YbeY is an endoribonuclease, and the target here is the version from the Parcubacteria group, or possibly one domain of it. The site spans helices and neighbouring loops, mixing aromatic side chains with acidic ones.

Target sequence: MPPFTLSTTIKNYPKQIPYETIKNDILGKRYSLSFTLVGKNRAQKINQTTRKKDYAPNVLSFPLDINCGEIVLCPEVARPEAKDFSLTKDGYIAFLFIHGLLHLKGYDHGDTMEKLERRYVSKYSLV

The binder is a nanobody, which starts as: EVQLVESGGGVVQPGGSLRLSCVASRINDGIYPMAWYRQTPGNQRDWLATISVSGDTDYADSVKGRFTVSRDNAKNTVYLQMNSLRPEDTALYYCRDPFGGYWGQGTLVTVSS

Predicted complex (target, then binder):
């Protein structure tokens, strides 16, 4: 399996974010990540199918195996929310991607995960 | 996913005060920036205030000086203190973290003369 795949059904997403580099830094080069960028309707359908929830999420992560996982991210949902959390639109998308990676690494919400998120965002100048 | 529950709404006279609470569903959930919103019938949700992890705050112009957001991280709770309430503040009030895109039931504030 390829170590990093980026798939998209949308054209409008931040292309300057070094997705593969960040993934390798957090999960390692041996981890196989499928990263998919989708529109709002597809995000809602995935959320309904996988979690039985009836809204469009900004990010989902799915551990598939010990060294294999998926992240689905919806910029259409995320970008309008960025200012509410004092982030740029691209910074927020990067923040959500890093959040998904840390979940796949085995972190849960908490002080440790939040500190790591802040550190990685700063490391890549993504604020 | 963390679920957030709003409470503390009620009926109050103009010039009155209320304190709203936003509680995380799990005690040991993380400490994240939190935001308050409100919605009147037929309108989009309006952002009101944000509090950072460190306690730094930001407010919409419509509520500056009247509303204060605070947090008690030991209780996983964020508060919205609303003073000098006006009839225009009548709305459903919601809280959010940065993840998930989920909206709860909200808590209703009615300011009536």
């Amino acid at each position: 399996m390829p170590p990093f795949t980026l798939s998209t059904t949308i054209k409008n997403y931040p292309k300057q974010i070094p997705y593969e580099t960040i993934k390798n830094d957090i999960l390692g080069k041996r981890y196989s990540l499928s990263f998919t960028l989708v529109g709002k309707n597809r995000a809602q359908k995935i959320n309904q199918t996988t979690r039985k929830k009836d809204y469009a999420p900004n990010v989902l992560s799915f551990p598939l195996d010990i060294n294999c996982g998926e992240i689905v991210l919806c910029p259409e949902v995320a970008r309008p929310e960025a200012k509410d959390f004092s982030l740029t639109k691209d910074g927020y998308i990067a923040f959500l991607f890093i959040h998904g990676l840390l979940h796949l690494k085995g972190y849960d919400h908490g002080d440790t995960m939040e500190k790591l998120e802040r550190r990685y965002v700063s490391k890549y100048s993504l604020v | 996913e963390v679920q957030l529950v709003e409470s503390g709404g009620g009926v109050v006279q103009p010039g009155g005060s209320l304190r709203l609470s936003c509680v995380a569903s799990r005690i040991n959930d993380g400490i994240y920036p939190m935001a308050w919103y409100r919605q009147t019938p037929g309108n989009q949700r309006d952002w009101l205030a944000t509090i950072s992890v460190s306690g730094d705050t930001d407010y919409a112009d419509s509520v500056k000086g009247r509303f204060t957001v605070s947090r008690d991280n030991a209780k996983n709770t964020v508060y919205l203190q609303m003073n000098s309430l006006r009839p225009e503040d009548t709305a459903l009030y919601y809280c959010r973290d940065p993840f998930g895109g989920y909206w709860g039931q909200g808590t209703l504030v009615t300011v009536s003369s």

Numbering runs sequentially along each chain, without an antibody scheme. Every structure, and every gain, loss or lack of effect, is computed rather than measured. Each candidate alters the incumbent, the best design so far.

## Candidate 1: Pro98→Tyr

Pro98→Tyr, in the binder's CDR3 loop, makes the modelled interaction much weaker. The proline rests against the target's Phe85, Tyr92 and Phe95, while its backbone hydrogen-bonds to Asn58 and Tyr92. The variant cannot be placed reliably, perhaps because the larger ring does not fit this particular arrangement of loops.

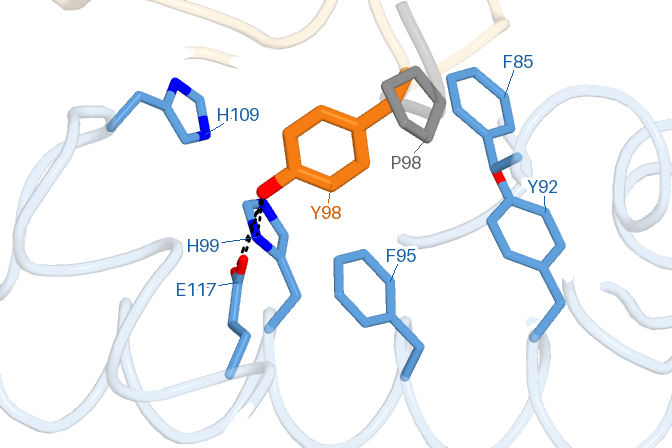
Pro98→Tyr, with the old side chain gray, the new one orange, and target residues including Phe85, Tyr92 and Phe95 blue. The close-ups each come from a single predicted structure, whose polar contacts are dashed; a bond that most other predictions lack is treated as absent in the text.

## Candidate 2: Gly30→Arg/Gly100→Tyr/Gly101→Arg

With Gly30→Arg/Gly100→Tyr/Gly101→Arg, the modelled interaction weakens sharply. Gly30 in CDR1 and Gly101 in CDR3 only graze the target, while Gly100's backbone hydrogen-bonds to target Asn58. No dependable complex emerges. Added bulk or lost flexibility could be responsible, but no single change can be blamed.

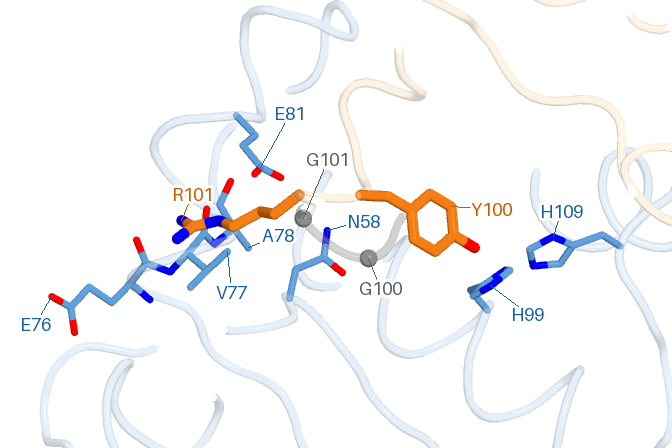
Gly100→Tyr/Gly101→Arg overlaid on the earlier pose, near target Asn58, Glu81 and His99.

## Candidate 3: Phe99→Trp

Phe99→Trp leaves the modelled interaction far weaker. This CDR3 phenylalanine nestles against the target's Phe95, Leu96 and His99. Tryptophan may be too large for that mostly hydrophobic spot, though there is no trustworthy structure to confirm it.

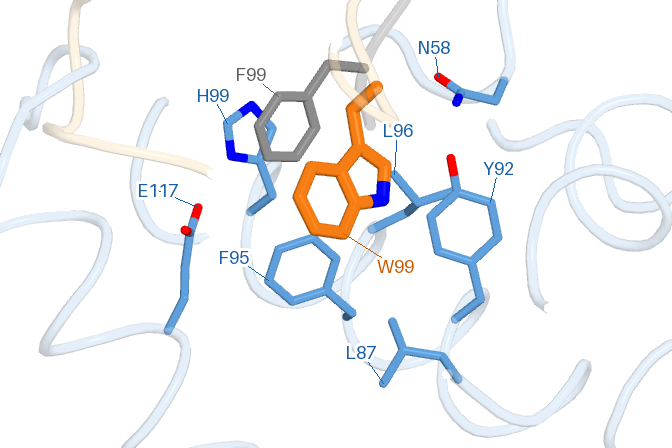
Phe99→Trp overlaid on the earlier pose, with target Phe95, Leu96 and His99.

## Candidate 4: Gly30→Ile/Val53→Tyr/Pro98→Tyr

Gly30→Ile/Val53→Tyr/Pro98→Tyr greatly weakens the modelled interaction. Gly30 skims target His109, Gly110 and Asp111, Val53 in CDR2 brushes Glu114, and Pro98 holds its aromatic contacts. The variant's placement is uncertain. It shares candidate 1's change, but the other two may also matter.

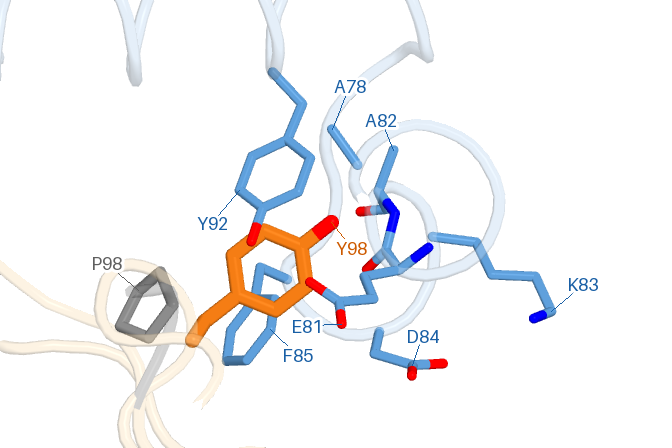
Pro98→Tyr superimposed on the earlier pose, beside target Glu81, Asp84 and Phe85.

## Candidate 5: Asp56→Arg

After Asp56→Arg in CDR2, the modelled interaction is weaker. The aspartate has no consistent partner on the target and the variant has no reliable placement, so contacts do not explain the loss.

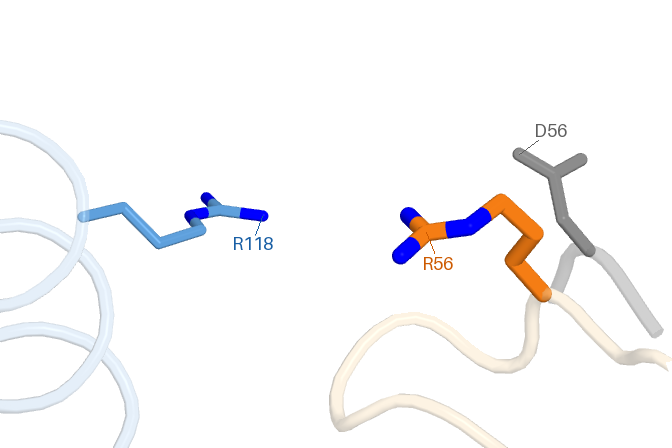
Asp56→Arg, shown with target Arg118.

## Candidate 6: Val53→Tyr/Arg96→Tyr/Gly101→Asp

Val53→Tyr/Arg96→Tyr/Gly101→Asp gives a much weaker modelled interaction, with no convincing complex. Arg96 in CDR3 forms a salt bridge with target Glu81, which Gly101 also grazes. Removing the positive charge and adding a negative one nearby plausibly hurts, although the three changes are not separated. The starting design remains the incumbent.

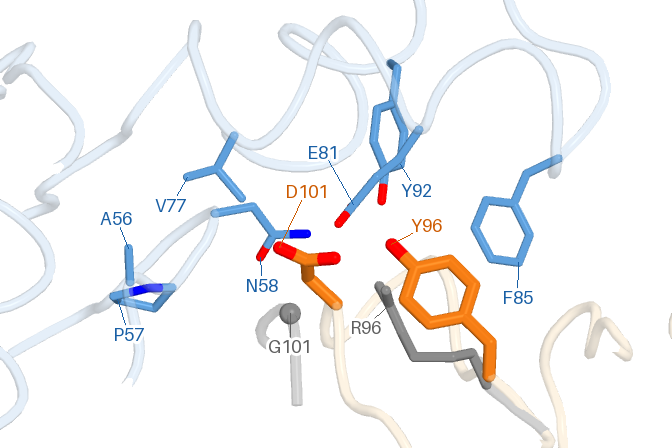
Arg96→Tyr/Gly101→Asp overlaid on the earlier pose, near target Asn58, Glu81 and Phe85.

## Candidate 7: Val53→Tyr/Asp56→Arg/Gly100→Ser

With Val53→Tyr/Asp56→Arg/Gly100→Ser, the modelled interaction becomes much stronger, and all three are carried forward. Where valine merely brushes target Glu114, Tyr53 makes a backbone hydrogen bond to it and lies against Gly110 and Asp111. Arg56 approaches the similarly charged target Arg118. Ser100 loses glycine's bond to target Asn58 and lightly touches Tyr55.

The whole binder also shifts. Its Tyr32 gains contact with target His99, Gly110 and Met113, while its Val2 leaves His109, its Ala35 leaves Phe85, and its Pro98 loses the bond to Tyr92. The new tyrosine packing may explain the gain, but credit belongs to the combination.

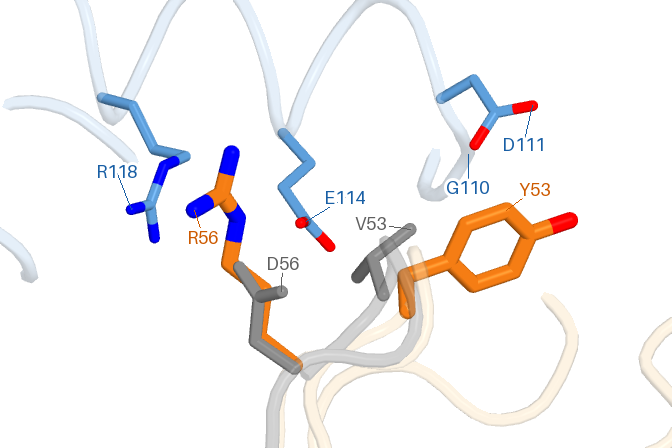
Val53→Tyr/Asp56→Arg, with the old binder overlaid on the new pose, near target Gly110, Asp111, Glu114 and Arg118.

## Candidate 8: Pro98→Tyr

On this incumbent, Pro98→Tyr makes the modelled interaction far weaker and is discarded. The proline still touches target Phe85 and bonds through its backbone to Asn58, whereas the variant finds no dependable position. The shift alone apparently does not accommodate tyrosine.

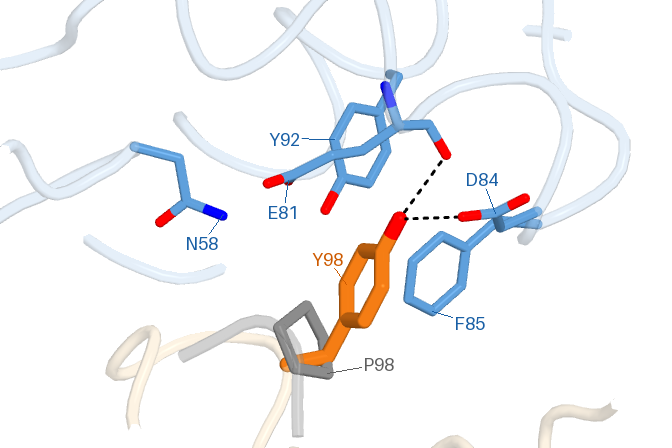
Pro98→Tyr among target Asn58, Glu81, Asp84, Phe85 and Tyr92.

## Candidate 9: Pro33→Tyr

Pro33→Tyr in CDR1 strengthens the modelled interaction, giving a new incumbent. Proline touches target Phe85, while tyrosine reaches both Phe85 and Phe95. Broader coverage of this aromatic patch probably outweighs the contact lost between binder Phe99 and target Val59.

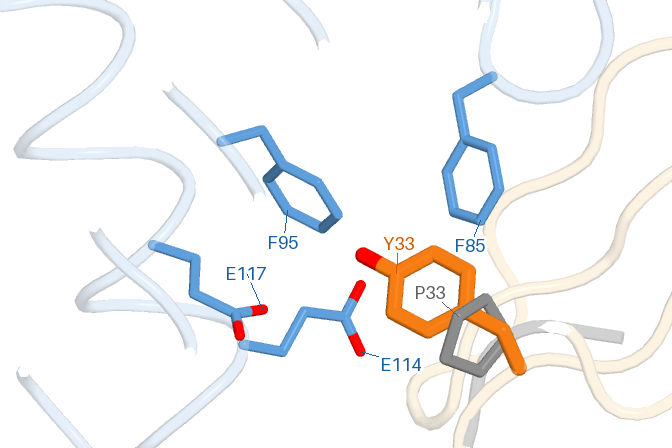
Pro33→Tyr with target Phe85, Phe95, Glu114 and Glu117.

## Candidate 10: Tyr53→Gly

Tyr53→Gly weakens the modelled interaction, so tyrosine stays. The backbone bond to target Glu114 survives, but packing against Gly110 and Asp111 disappears. Binder Tyr32 also loses target Met113, although Phe99 gains His109. This suggests that the ring itself contributes.

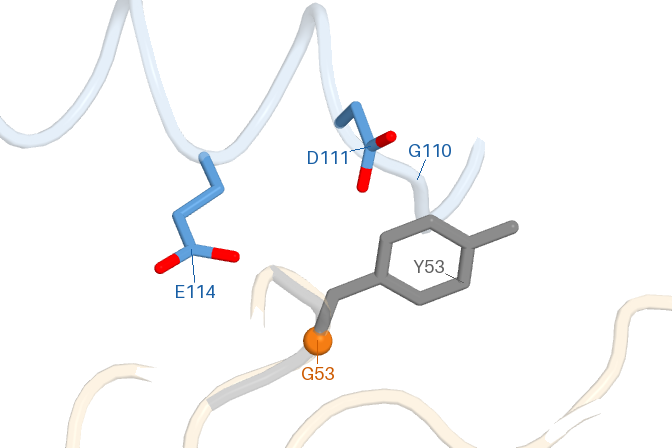
Tyr53→Gly beside target Gly110, Asp111 and Glu114.

## Candidate 11: Arg56→Asn

Arg56→Asn leaves the modelled interaction about the same and is not kept. Arginine lies against target Arg118 despite their like charges, while asparagine only skims Arg118 and Glu114. Reduced repulsion may offset lost packing.

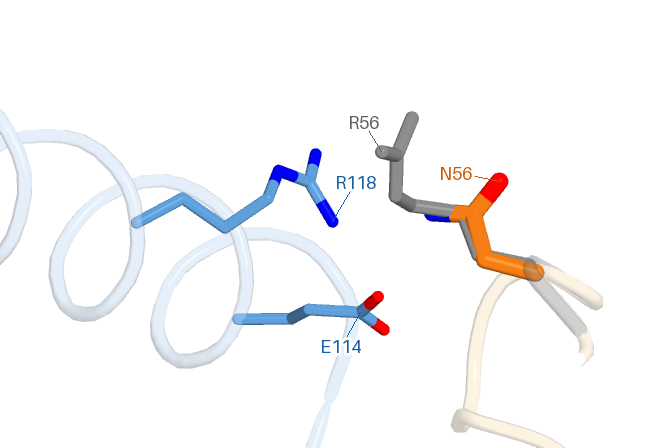
Arg56→Asn near target Glu114 and Arg118.

## Candidate 12: Ser100→Pro

With Ser100→Pro, the modelled interaction gets weaker, and serine remains. In the current incumbent, the serine's backbone hydrogen-bonds to target Tyr55, which proline hardly contacts. Proline lacks an amide hydrogen and restricts the backbone, either of which could cost that bond.

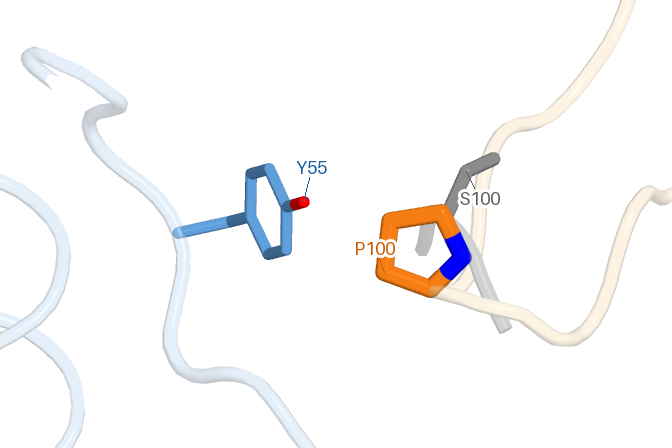
Ser100→Pro beside target Tyr55.

## Candidate 13: Tyr102→His

Tyr102→His in CDR3 makes little difference to the modelled interaction, and the incumbent stands. Tyrosine leans on target Lys53 and Tyr55, and the smaller ring keeps only Tyr55. The lysine contact therefore seems dispensable.

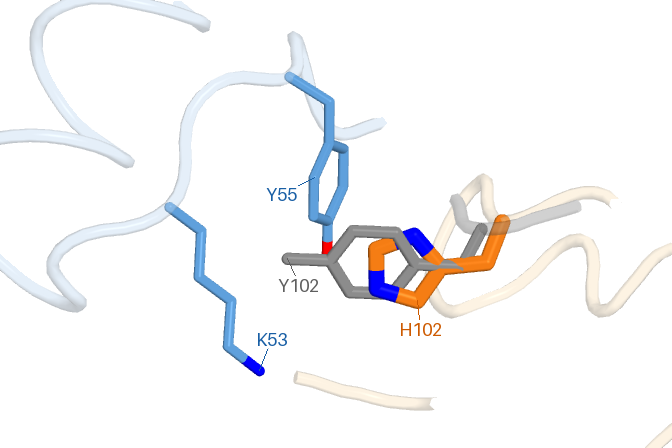
Tyr102→His with target Lys53 and Tyr55.

## Candidate 14: Asp29→Asn

After Asp29→Asn in CDR1, the modelled interaction is essentially unchanged, so aspartate stays. It sits against target Asp108, another acid. Neutral asparagine removes that pairing but only grazes Asp108 and His109, possibly giving up as much as it gains.

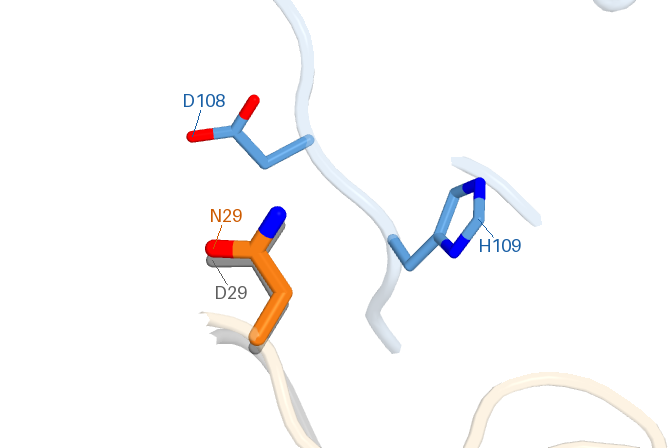
Asp29→Asn near target Asp108 and His109.

## Candidate 15: Arg56→His

Arg56→His holds the modelled interaction roughly level and is not adopted. Histidine, usually neutral, preserves the packing against target Arg118. Since that brings no gain, the repulsion between the arginines is probably minor.

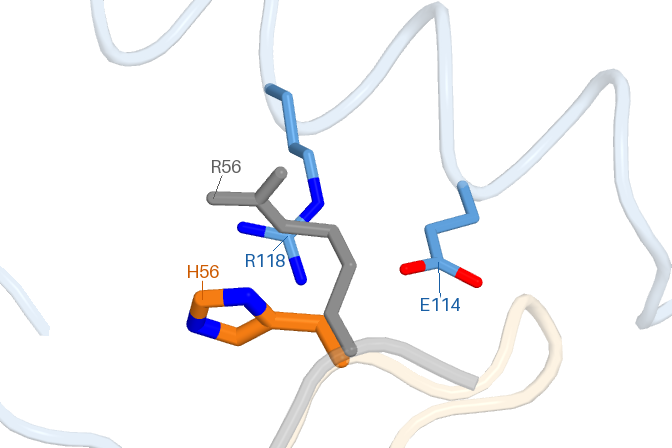
Arg56→His with target Glu114 and Arg118.

## Candidate 16: Ser52→Thr

Ser52→Thr in CDR2 has no clear effect on the modelled interaction, and serine is retained. Both residues hydrogen-bond to target Glu114. Threonine, larger by a methyl group, also presses against it, without evident benefit.

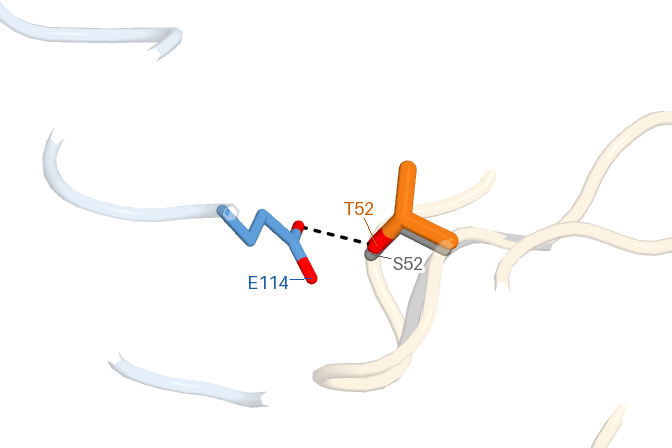
Ser52→Thr beside target Glu114.

## Candidate 17: Pro98→Tyr

On this incumbent, Pro98→Tyr makes the modelled interaction stronger and is kept. Tyrosine preserves the backbone bond to target Asn58 and the contact with Phe85, adds packing against Glu81 and Asp84, and hydrogen-bonds to Asp84. Binder Arg96 also gains packing against Glu81. A ring bearing a hydroxyl seems well suited to this border between aromatic and acidic residues.

The only sequence difference from candidate 8 is Tyr33, so the predicted value of Tyr98 depends on it. Perhaps Tyr33 secures the aromatic patch well enough for the proline to be replaced.

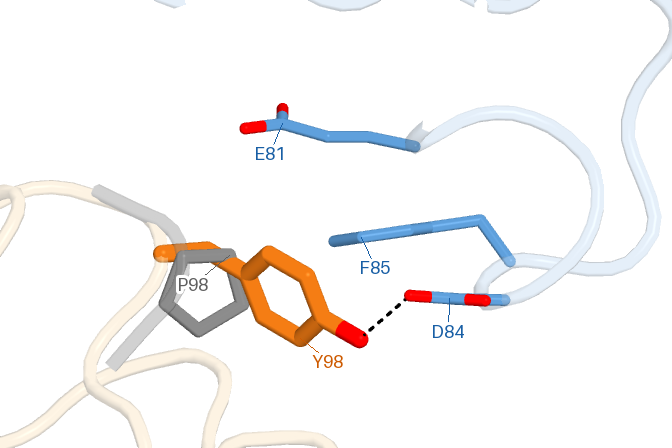
Pro98→Tyr with target Glu81, Asp84 and Phe85.

## The resulting design

Candidate 17 is the overall best, with a modelled interaction far stronger than the starting design's and a confidently predicted interface. It carries Pro33→Tyr/Val53→Tyr/Asp56→Arg/Pro98→Tyr/Gly100→Ser.

Final sequence: EVQLVESGGGVVQPGGSLRLSCVASRINDGIYYMAWYRQTPGNQRDWLATISYSGRTDYADSVKGRFTVSRDNAKNTVYLQMNSLRPEDTALYYCRDYFSGYWGQGTLVTVSS

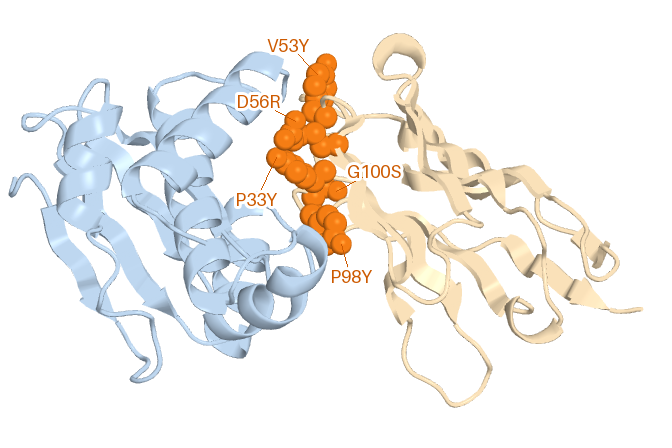
The whole final complex, with the target pale blue, the binder pale orange, and side chains that differ from the start as orange spheres.

The predictions favor a binder whose aromatic side chains carry the interface. Tyr33 covers target Phe85 and Phe95, Phe99 fits against Phe95, Leu96 and His99, and Tyr32 and Tyr53 lie along the stretch from His109 to Glu114. Tyrosine at binder position 98 is favored only with Tyr33 present.

Around these rings, the model pairs the target's acids with hydrogen-bonding or positive partners: Glu81 with binder Arg96, Asp84 with Tyr37 and Tyr98, Glu114 with Ser52 and Ser54, and Glu117 with Tyr32. Most of these pairings are not tested individually. In the later incumbent, binder positions 29, 52, 56 and 102 tolerate the alternatives tried, and removing like-charge pairs earns no clear gain.

The predictions disfavor tryptophan at binder position 99, glycine at 53 and proline at 100. With less certainty, because the changes come in groups, they also argue against giving up Arg96 or filling the loop glycines with bulky or charged side chains.